# A nanobody interface with a DUF86 domain-containing protein

Target, a DUF86 domain-containing protein: MIISERDAHILQKMTQHCDEIYETLQYFGATKEEFLGNSICHGAACMEFQLVGEGIKLLSRNILGNGPEVPWNRIQEMGDFIGTQYYNADFEKIWDRIHEDIPVLREYCANLLKENNYEIIRVSPIPRK

Starting nanobody, numbered sequentially along the chain: QVQLQESGGGLVQAGGSLRLSCAASGRTFSDYAMGWFRQAPGKEREFVATVLRNGSFTVYADFVKGRFTLSRDNAKNMVYLQMNSLKPEDTAVYYCGATDDYGIPTAAEEYDYWGQGTQVTVSS

Structure prediction before any mutation:
């Protein structure tokens, strides 16, 4: 499908935020147990997750409808929960959304950008000390 | 620089299995995400699976549906794609790719290095 420049920019930011979640996990070497117990790790990952969810709200409706395989509502609801009720966050559920749902959304966004000749913004590794 | 060599392709009956291998030459193999893509005649390269640099995450295309398993052996500089329950629509040239991008690289243009490909043909 053809997309507007505004939607393309939103999709670029969303893919970048998806990739920042995984860079955070790789930087900490996070297993599930590390993610659950390391507040710096899950805090950083959750911030990026919330920003993905904010992007969903900004996208034109037809982009969501064109990707029915993407769990849009589940990602957006988790992002909203992070933003409003973080003190009650269930990091096991957030880990499941990161592992199961974020890759599906990221693949859709990247493919749509490619179809419309937009670049995918690459994430560089965080330098280790 | 990384050089990649695929092997393990061939002809197999529908429902059968193949194991693809990707041998990497280079010192920093463990710094790369490794991916498999496939290309059927007249089509563009299609994402199959990627494994991140330490093996901690593996991402599969939706059409895989648990039929393929991707693994890496950083000590041997090898990546393996075990393909089970093969279908005629899996017929393609399979390419191994590498990138030092630390996101989840599911698009072919995100990969910097490629092998020459190995043919997989699934007969009905």
């Amino acid at each position: 499908m053809i997309i507007s420049e505004r939607d393309a920019h939103i999709l670029q930011k969303m893919t970048q935020h998806c990739d920042e979640i995984y860079e955070t996990l790789q930087y900490f070497g996070a297993t599930k147990e590390e993610f659950l117990g390391n507040s710096i790790c899950h805090g950083a990952a959750c911030m990026e997750f919330q920003l993905v969810g904010e992007g969903i709200k900004l996208l034109s409706r037809n982009i969501l409808g064109n990707g029915p395989e993407v769990p849009w509502n589940r990602i957006q609801e988790m992002g909203d929960f992070i933003g409003t009720q973080y003190y009650n966050a269930d990091f096991e559920k957030i880990w499941d959304r990161i592992h199961e749902d974020i890759p599906v959304l990221r693949e859709y966004c990247a493919n749509l950008l490619k179809e419309n000749n937009y670049e995918i913004i690459r994430v560089s590794p965080i330098p280790r000390k | 620089q990384v050089q990649l060599q695929e092997s393990g392709g061939g002809l197999v009956q529908a429902g059968g299995s193949l194991r693809l291998s990707c041998a990497a030459s280079g010192r920093t193999f463990s710094d790369y995400a490794m991916g498999w893509f496939r290309q059927a005649p007249g089509k563009e390269r299609e994402f199959v699976a990627t494994v991140l640099r330490n093996g901690s995450f593996t991402v599969y295309a939706d059409f895989v549906k648990g039929r393929f398993t991707l693994s890496r052996d950083n000590a041997k500089n090898m990546v393996y794609l075990q393909m089970n329950s093969l279908k005629p629509e899996d017929t393609a040239v399979y390419y191994c790719g590498a990138t030092d991008d630390y996101g989840i690289p599911t698009a072919a243009e995100e990969y910097d290095y490629w092998g020459q490909g190995t043919q997989v043909t699934v007969s009905s």

All structures and effects on binding here were computed rather than measured, and are best read as plausible guesses.

## The CDR3 and CDR2 loops

The first round changed the binder's Asp101 to Lys and Asp112 to Ala, both in CDR3, and predicted affinity decreased. Both aspartates had formed salt bridges with the target's Arg122, and the variant could not be placed reliably. Removing the acids while adding a positive charge near an arginine may have been unfavorable, but neither swap was isolated.

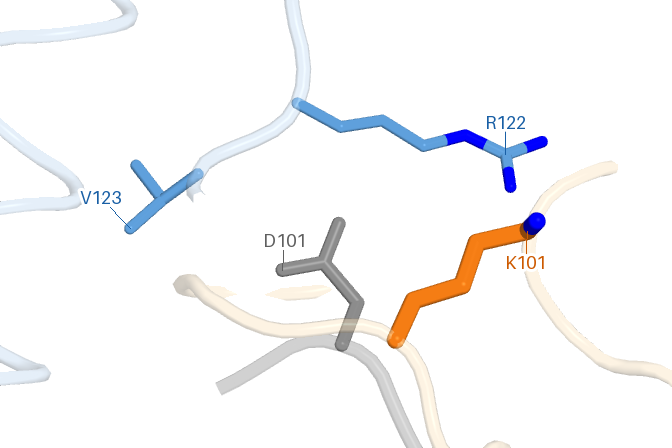
Asp101 to Lys, with the old side chain in gray, the new one in orange, and the target's Arg122 and Val123 in blue. Throughout, dashed lines are the polar contacts of just the one model drawn; the text goes by what most predictions agree on, which may be fewer bonds.

Arg53 to Gly, in the binder's CDR2, was computed to be negative for binding. The arginine had made a salt bridge with the target's Glu23, and had hydrogen-bonded to and packed against its Gln26. Glycine, which offers no side chain and loosens the backbone, left the binding position uncertain.

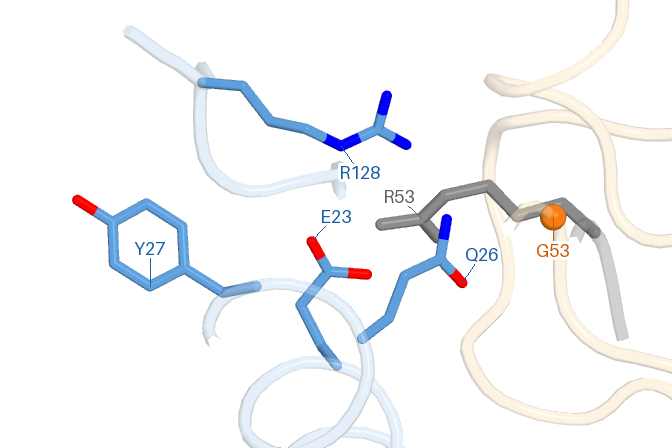
Arg53 to Gly, with the target's Glu23, Gln26, Tyr27 and Arg128.

Versus the parent sequence, still the starting nanobody, the Phe57 to Pro variant was predicted to be the weaker binder. This CDR2 ring had rested on the target's Tyr22, Leu25 and Trp95. No dependable complex emerged with proline, which may have both removed hydrophobic packing and distorted the backbone.

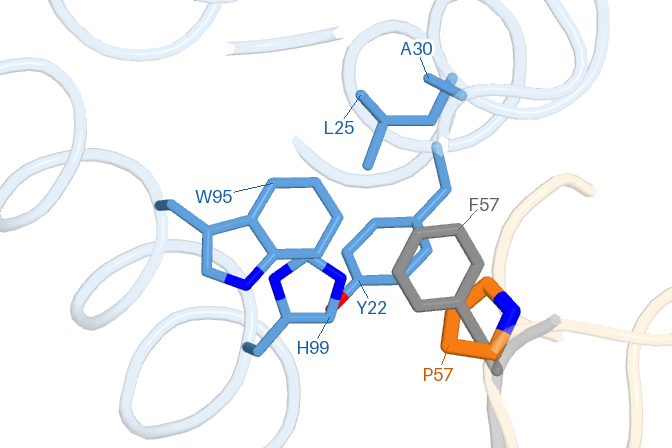
Phe57 to Pro, near the target's Tyr22, Leu25 and Trp95.

With the binder's Arg53 changed to Gln, predicted affinity was maintained, and the parent sequence kept its arginine. Glutamine lost the salt bridge to the target's Glu23 but preserved the hydrogen bond and packing with Gln26. It also packed against the target's Arg128, where arginine had brought a like charge, and the binder's Tyr102 gained contact with the target's Ile120. These gains and losses may have balanced.

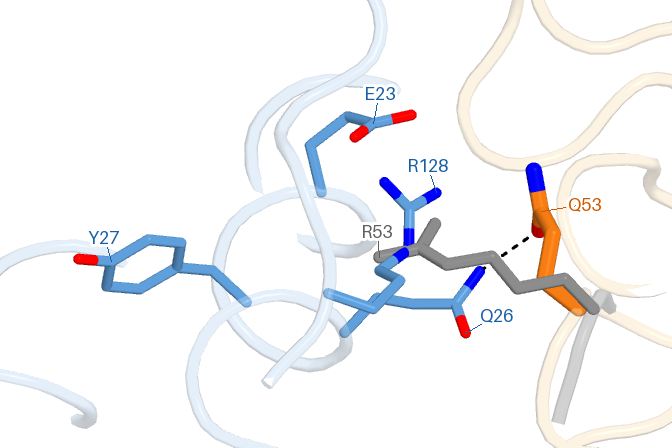
Arg53 to Gln, with the target's Glu23, Gln26 and Arg128.

## CDR3 beside the target's Arg106 and Arg122

Glu110 to His in the binder came out negative for computed binding. The glutamate had sat close to the like charge of the target's Asp19, but had also formed a salt bridge with its Arg106 and touched its Ile120. Histidine gave no trustworthy placement, suggesting that these contacts outweighed the repulsion.

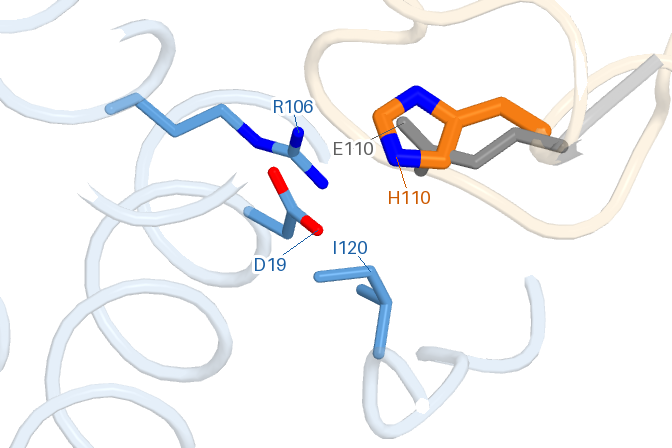
Glu110 to His, with the target's Asp19, Arg106 and Ile120.

A variant combining Gly103 to Asn and Glu110 to Ser was expected to bind more weakly than the parent sequence. The glycine had only grazed the target's Asp19 and Gln26, and serine could not replace the salt bridge to its Arg106. With the complex unresolved, either swap could have been responsible.

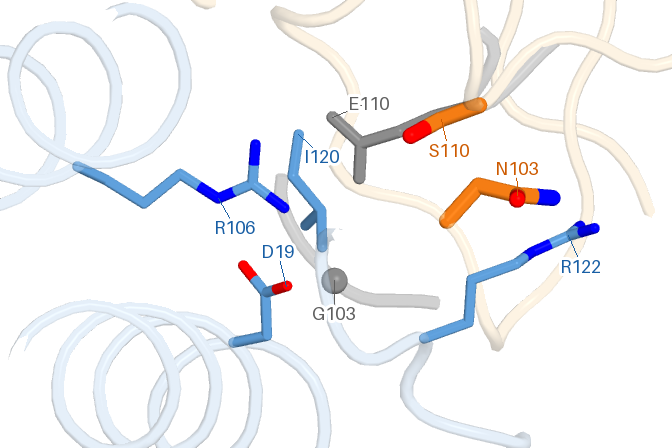
Gly103 to Asn and Glu110 to Ser, laid onto the earlier design's pose, with the target's Asp19, Arg106, Ile120 and Arg122.

The Asp101 to Trp variant's predicted affinity increased, and it became the parent sequence. Tryptophan still lay against the target's Arg122, although the salt bridges to it from binder positions 101 and 112 were both gone. A broad aromatic ring can pair well with arginine's flat, charged group, which may have more than repaid that loss.

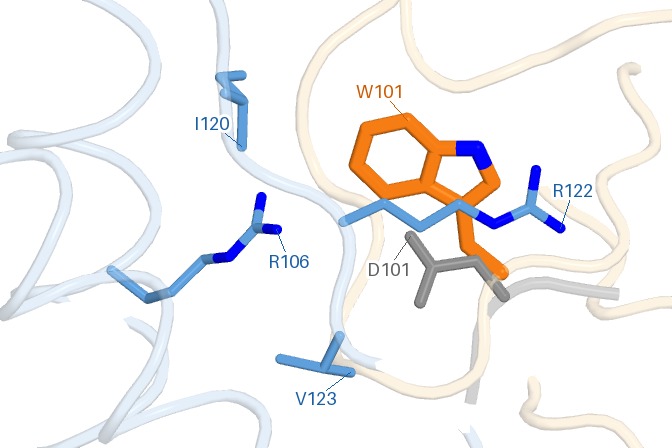
Asp101 to Trp, with the target's Arg106, Ile120, Arg122 and Val123.

## CDR2 around the target's Tyr22 and Gln26

Computed against the new parent sequence, Phe57 to Val with Ala107 to Trp was strongly negative for binding. The phenylalanine had covered the target's Tyr22, Leu25, Gln26 and Trp95, while the CDR3 alanine had scarcely reached its Arg106, Ala110 and Ile120. The variant found no convincing position. Lost packing from valine, crowding from tryptophan, or both could explain this.

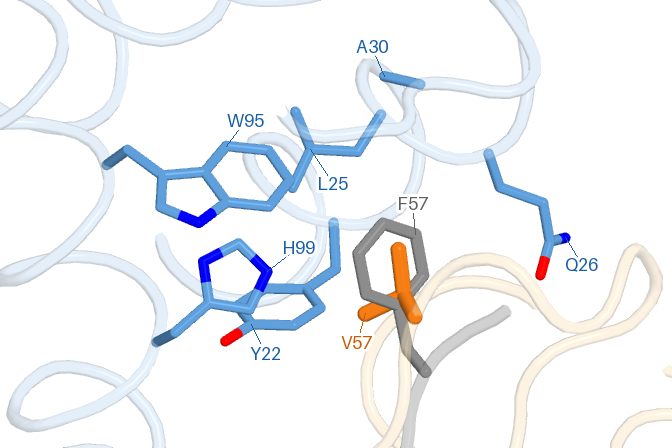
Phe57 to Val, with the target's Tyr22, Leu25, Gln26 and Trp95.

Versus the parent sequence, the variant carrying Asn54 to Tyr and Trp101 to Ser was predicted to be a far weaker binder. It put a bulky ring where asparagine had just brushed the target's Gln26, and removed the ring lying on the target's Arg122. Its new contacts were uncertain, and the round did not separate the two swaps.

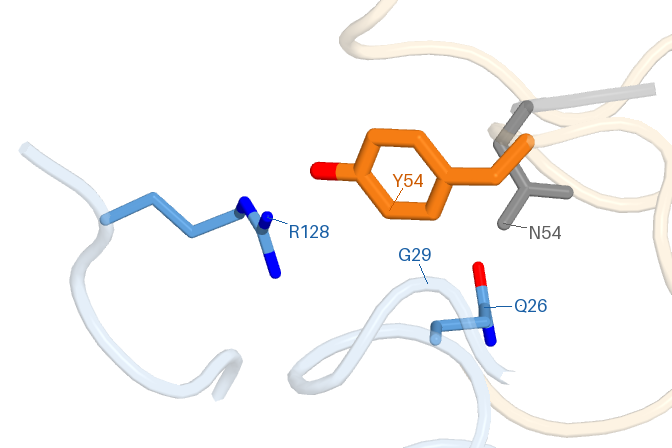
Asn54 to Tyr, with the target's Gln26, Gly29 and Arg128.

When the binder's Asn54 alone was changed to Phe, predicted affinity decreased. The asparagine had made only marginal contact with the target's Gln26, and the variant could not be positioned with confidence, so the contacts did not explain the loss.

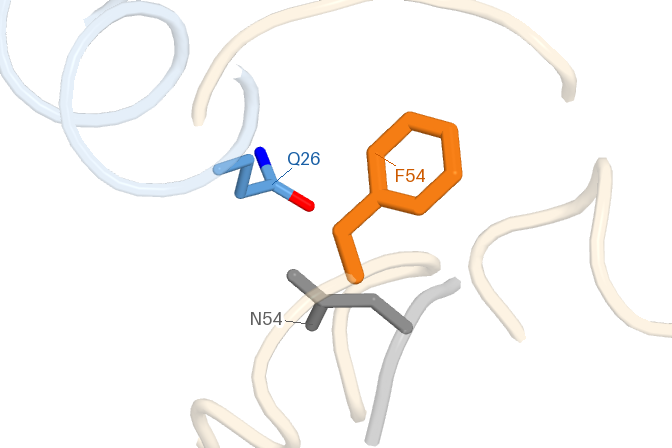
Asn54 to Phe, beside the target's Gln26.

Asn54 to Leu in the binder was also computed as negative for binding. Leucine did pack against the target's Gln26, so closer contact was not enough. Since both single swaps were hydrophobic, this position may prefer a small polar residue, perhaps for solvent exposure or loop shape.

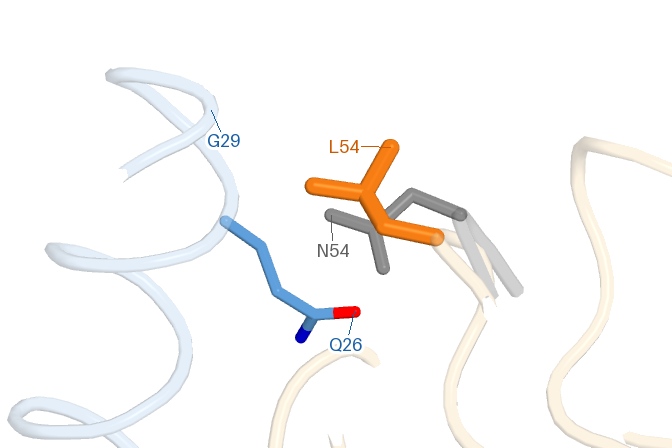
Asn54 to Leu, beside the target's Gln26 and Gly29.

## The middle of CDR3

The Tyr102 to His variant was predicted to be a stronger binder than the parent sequence, and the swap was carried forward alongside Trp101. Histidine kept tyrosine's packing against the target's Glu23 and Pro125 and added a hydrogen bond to Glu23. The smaller ring may have placed a donor better for that carboxylate.

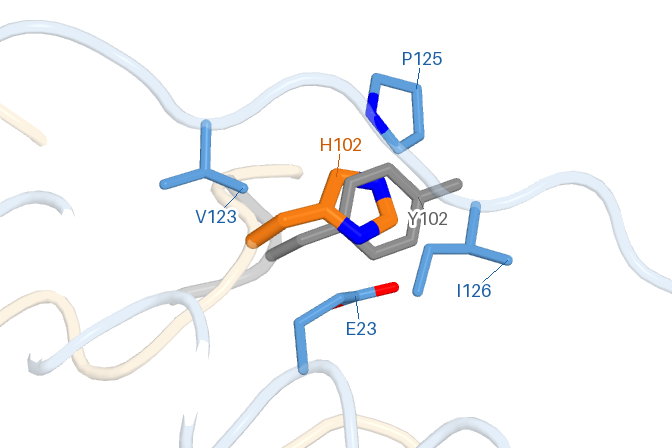
Tyr102 to His, with the target's Glu23, Val123, Pro125 and Ile126.

With Arg53 to Ser and Gly103 to Ile together, the binder's predicted affinity fell sharply. In the parent sequence, Arg53 had a backbone hydrogen bond with the target's Gln26, and Gly103 lightly touched the target's Asp19, Tyr22, Glu23 and Gln26. No reliable arrangement was found for the variant. A branched side chain may have fitted poorly at 103, though serine could also have contributed.

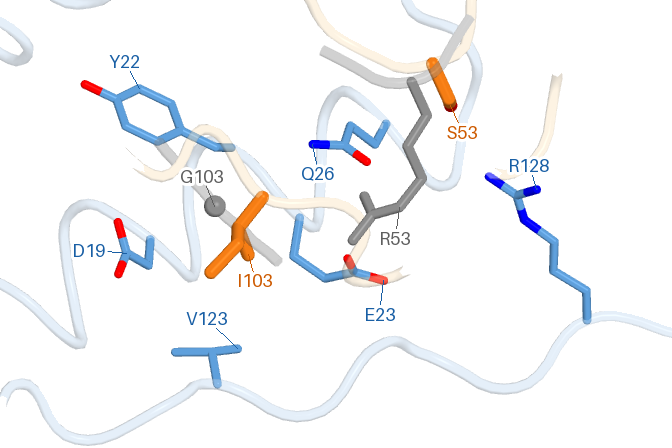
Gly103 to Ile and Arg53 to Ser, with the target's Asp19, Tyr22, Glu23, Gln26 and Arg128.

Trp101 to Leu, computed against the parent sequence, was strongly negative for binding. By this stage the tryptophan hydrogen-bonded to the target's Asp19 and lay against its Ile120 and Arg122. Leucine kept only the Arg122 contact, and the binder's Asp100 lost a salt bridge to that arginine. Hydrophobicity alone apparently could not replace the large ring and its hydrogen bond.

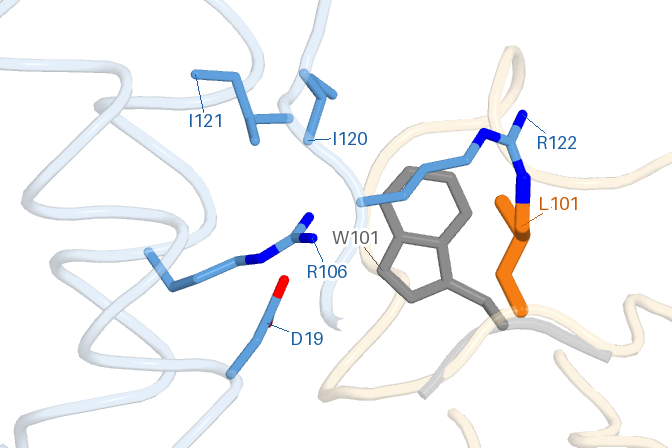
Trp101 to Leu, with the target's Asp19, Ile120 and Arg122.

Versus the parent sequence, the Ile104 to Tyr variant was modelled as much the weaker binder. Tyrosine retained the backbone hydrogen bonds to the target's Asp19 and Arg106 and the packing on its Tyr22 and Arg106, and also reached the target's Pro103. Elsewhere, the binder's Phe57 lost contact with the target's Gln26, and the binder's Glu110 no longer sat near Asp19. These shifts did not readily explain so large a drop, although the longer side chain may have strained the fit.

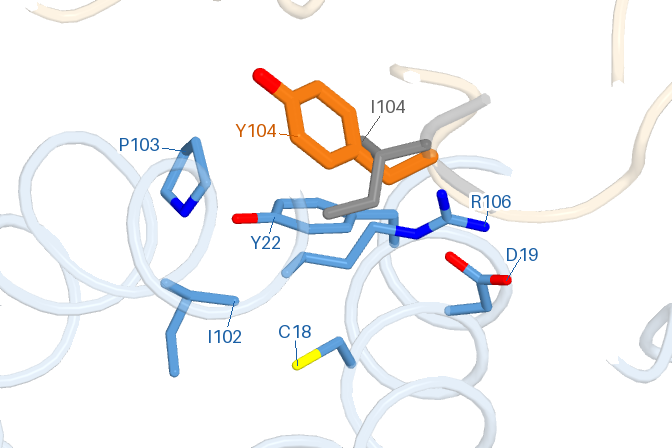
Ile104 to Tyr, with the target's Asp19, Tyr22, Pro103 and Arg106.

## CDR3 along the target's helices

With Gly103 to Pro and Ala107 to Leu, predicted affinity increased greatly, and both swaps entered the parent sequence. Where the old residues had hardly met the target, proline now packed against its Asp19, Tyr22 and Glu23, and leucine against its Ala110, Asn111, Lys114 and Ile120. The binder's Trp101 gained a backbone-to-backbone hydrogen bond with the target's Val123, while CDR2 gained some contacts and lost others. Proline may have stiffened the loop while leucine filled unused space, but neither was tested alone.

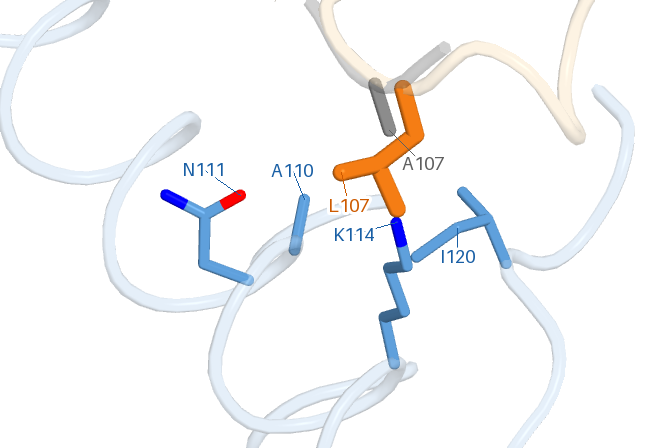
Ala107 to Leu, with the target's Ala110, Asn111, Lys114 and Ile120.

Thr106 to His with Leu107 to Asn in the binder was computed to be strongly negative for binding. Threonine had only skimmed the target's Arg106, Glu107 and Ala110, whereas leucine had been well packed, and the variant's placement was unclear. Polar asparagine may have suited the target's Ala110 and Ile120 poorly, or histidine may have been too bulky.

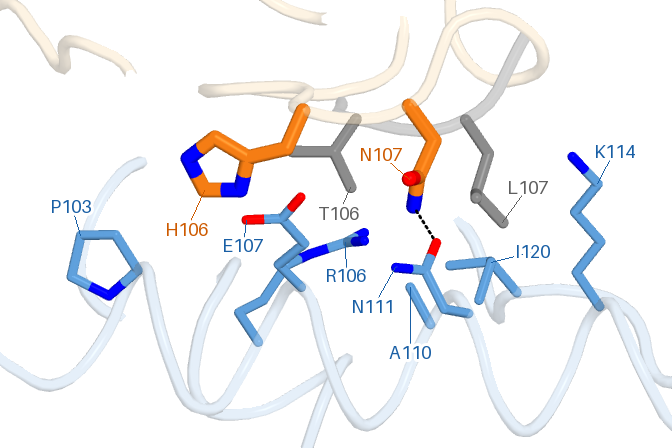
Leu107 to Asn and Thr106 to His, with the target's Arg106, Glu107, Ala110, Lys114 and Ile120.

The Leu107 to Ile variant was predicted to bind about as well as the parent sequence, which kept leucine. Isoleucine touched the same target residues, Ala110, Asn111, Lys114 and Ile120, and the binder's Asn54 gained a backbone hydrogen bond with the target's Gln26. The patch seemed to accept either aliphatic shape.

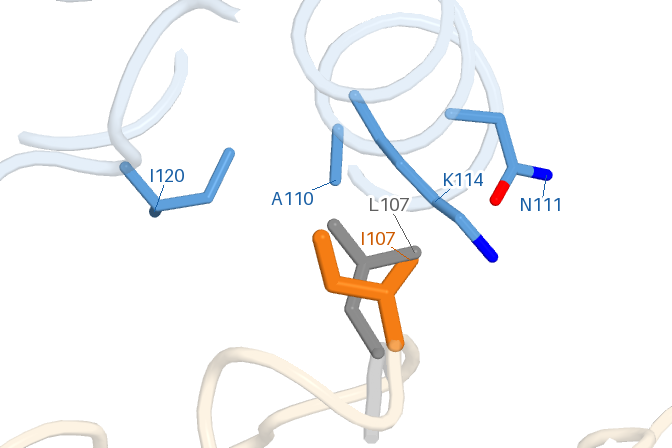
Leu107 to Ile, with the target's Ala110, Asn111, Lys114 and Ile120.

## The whole interface

The best design, predicted to bind far better than the start, carried Asp101 to Trp, Tyr102 to His, Gly103 to Pro and Ala107 to Leu: QVQLQESGGGLVQAGGSLRLSCAASGRTFSDYAMGWFRQAPGKEREFVATVLRNGSFTVYADFVKGRFTLSRDNAKNMVYLQMNSLKPEDTAVYYCGATDWHPIPTLAEEYDYWGQGTQVTVSS

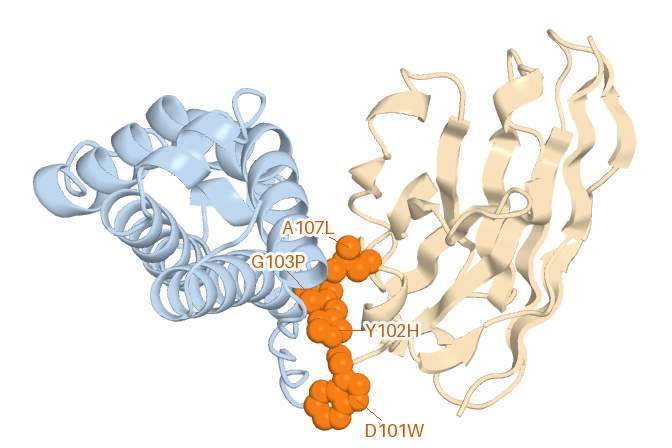
The final complex, with the target in pale blue, the binder in pale orange and the side chains that differ from the start as orange spheres.

The predictions favored a closely packed CDR3. At binder position 101 that meant tryptophan against the target's Arg122. At 102 it meant histidine, although in the confidently modelled final complex this lay on the target's Ile120 and Arg122, without the earlier hydrogen bond to Glu23. Proline at 103 was favored in combination with leucine or isoleucine at 107, as was keeping Ile104 against the target's Tyr22.

Around that core, the predictions favored retaining the binder's aromatic Phe57, a long polar side chain at 53 for the target's Gln26, and an acid at 110 for the target's Arg106. Further salt bridges in the final model joined the binder's Glu44 and Glu109 to the target's Lys114, and the binder's Asp112 to the target's Arg122. On the evidence of single swaps, the predictions argued against glycine at binder position 53, large hydrophobic residues at 54, proline at 57, leucine at 101, tyrosine at 104 and histidine at 110.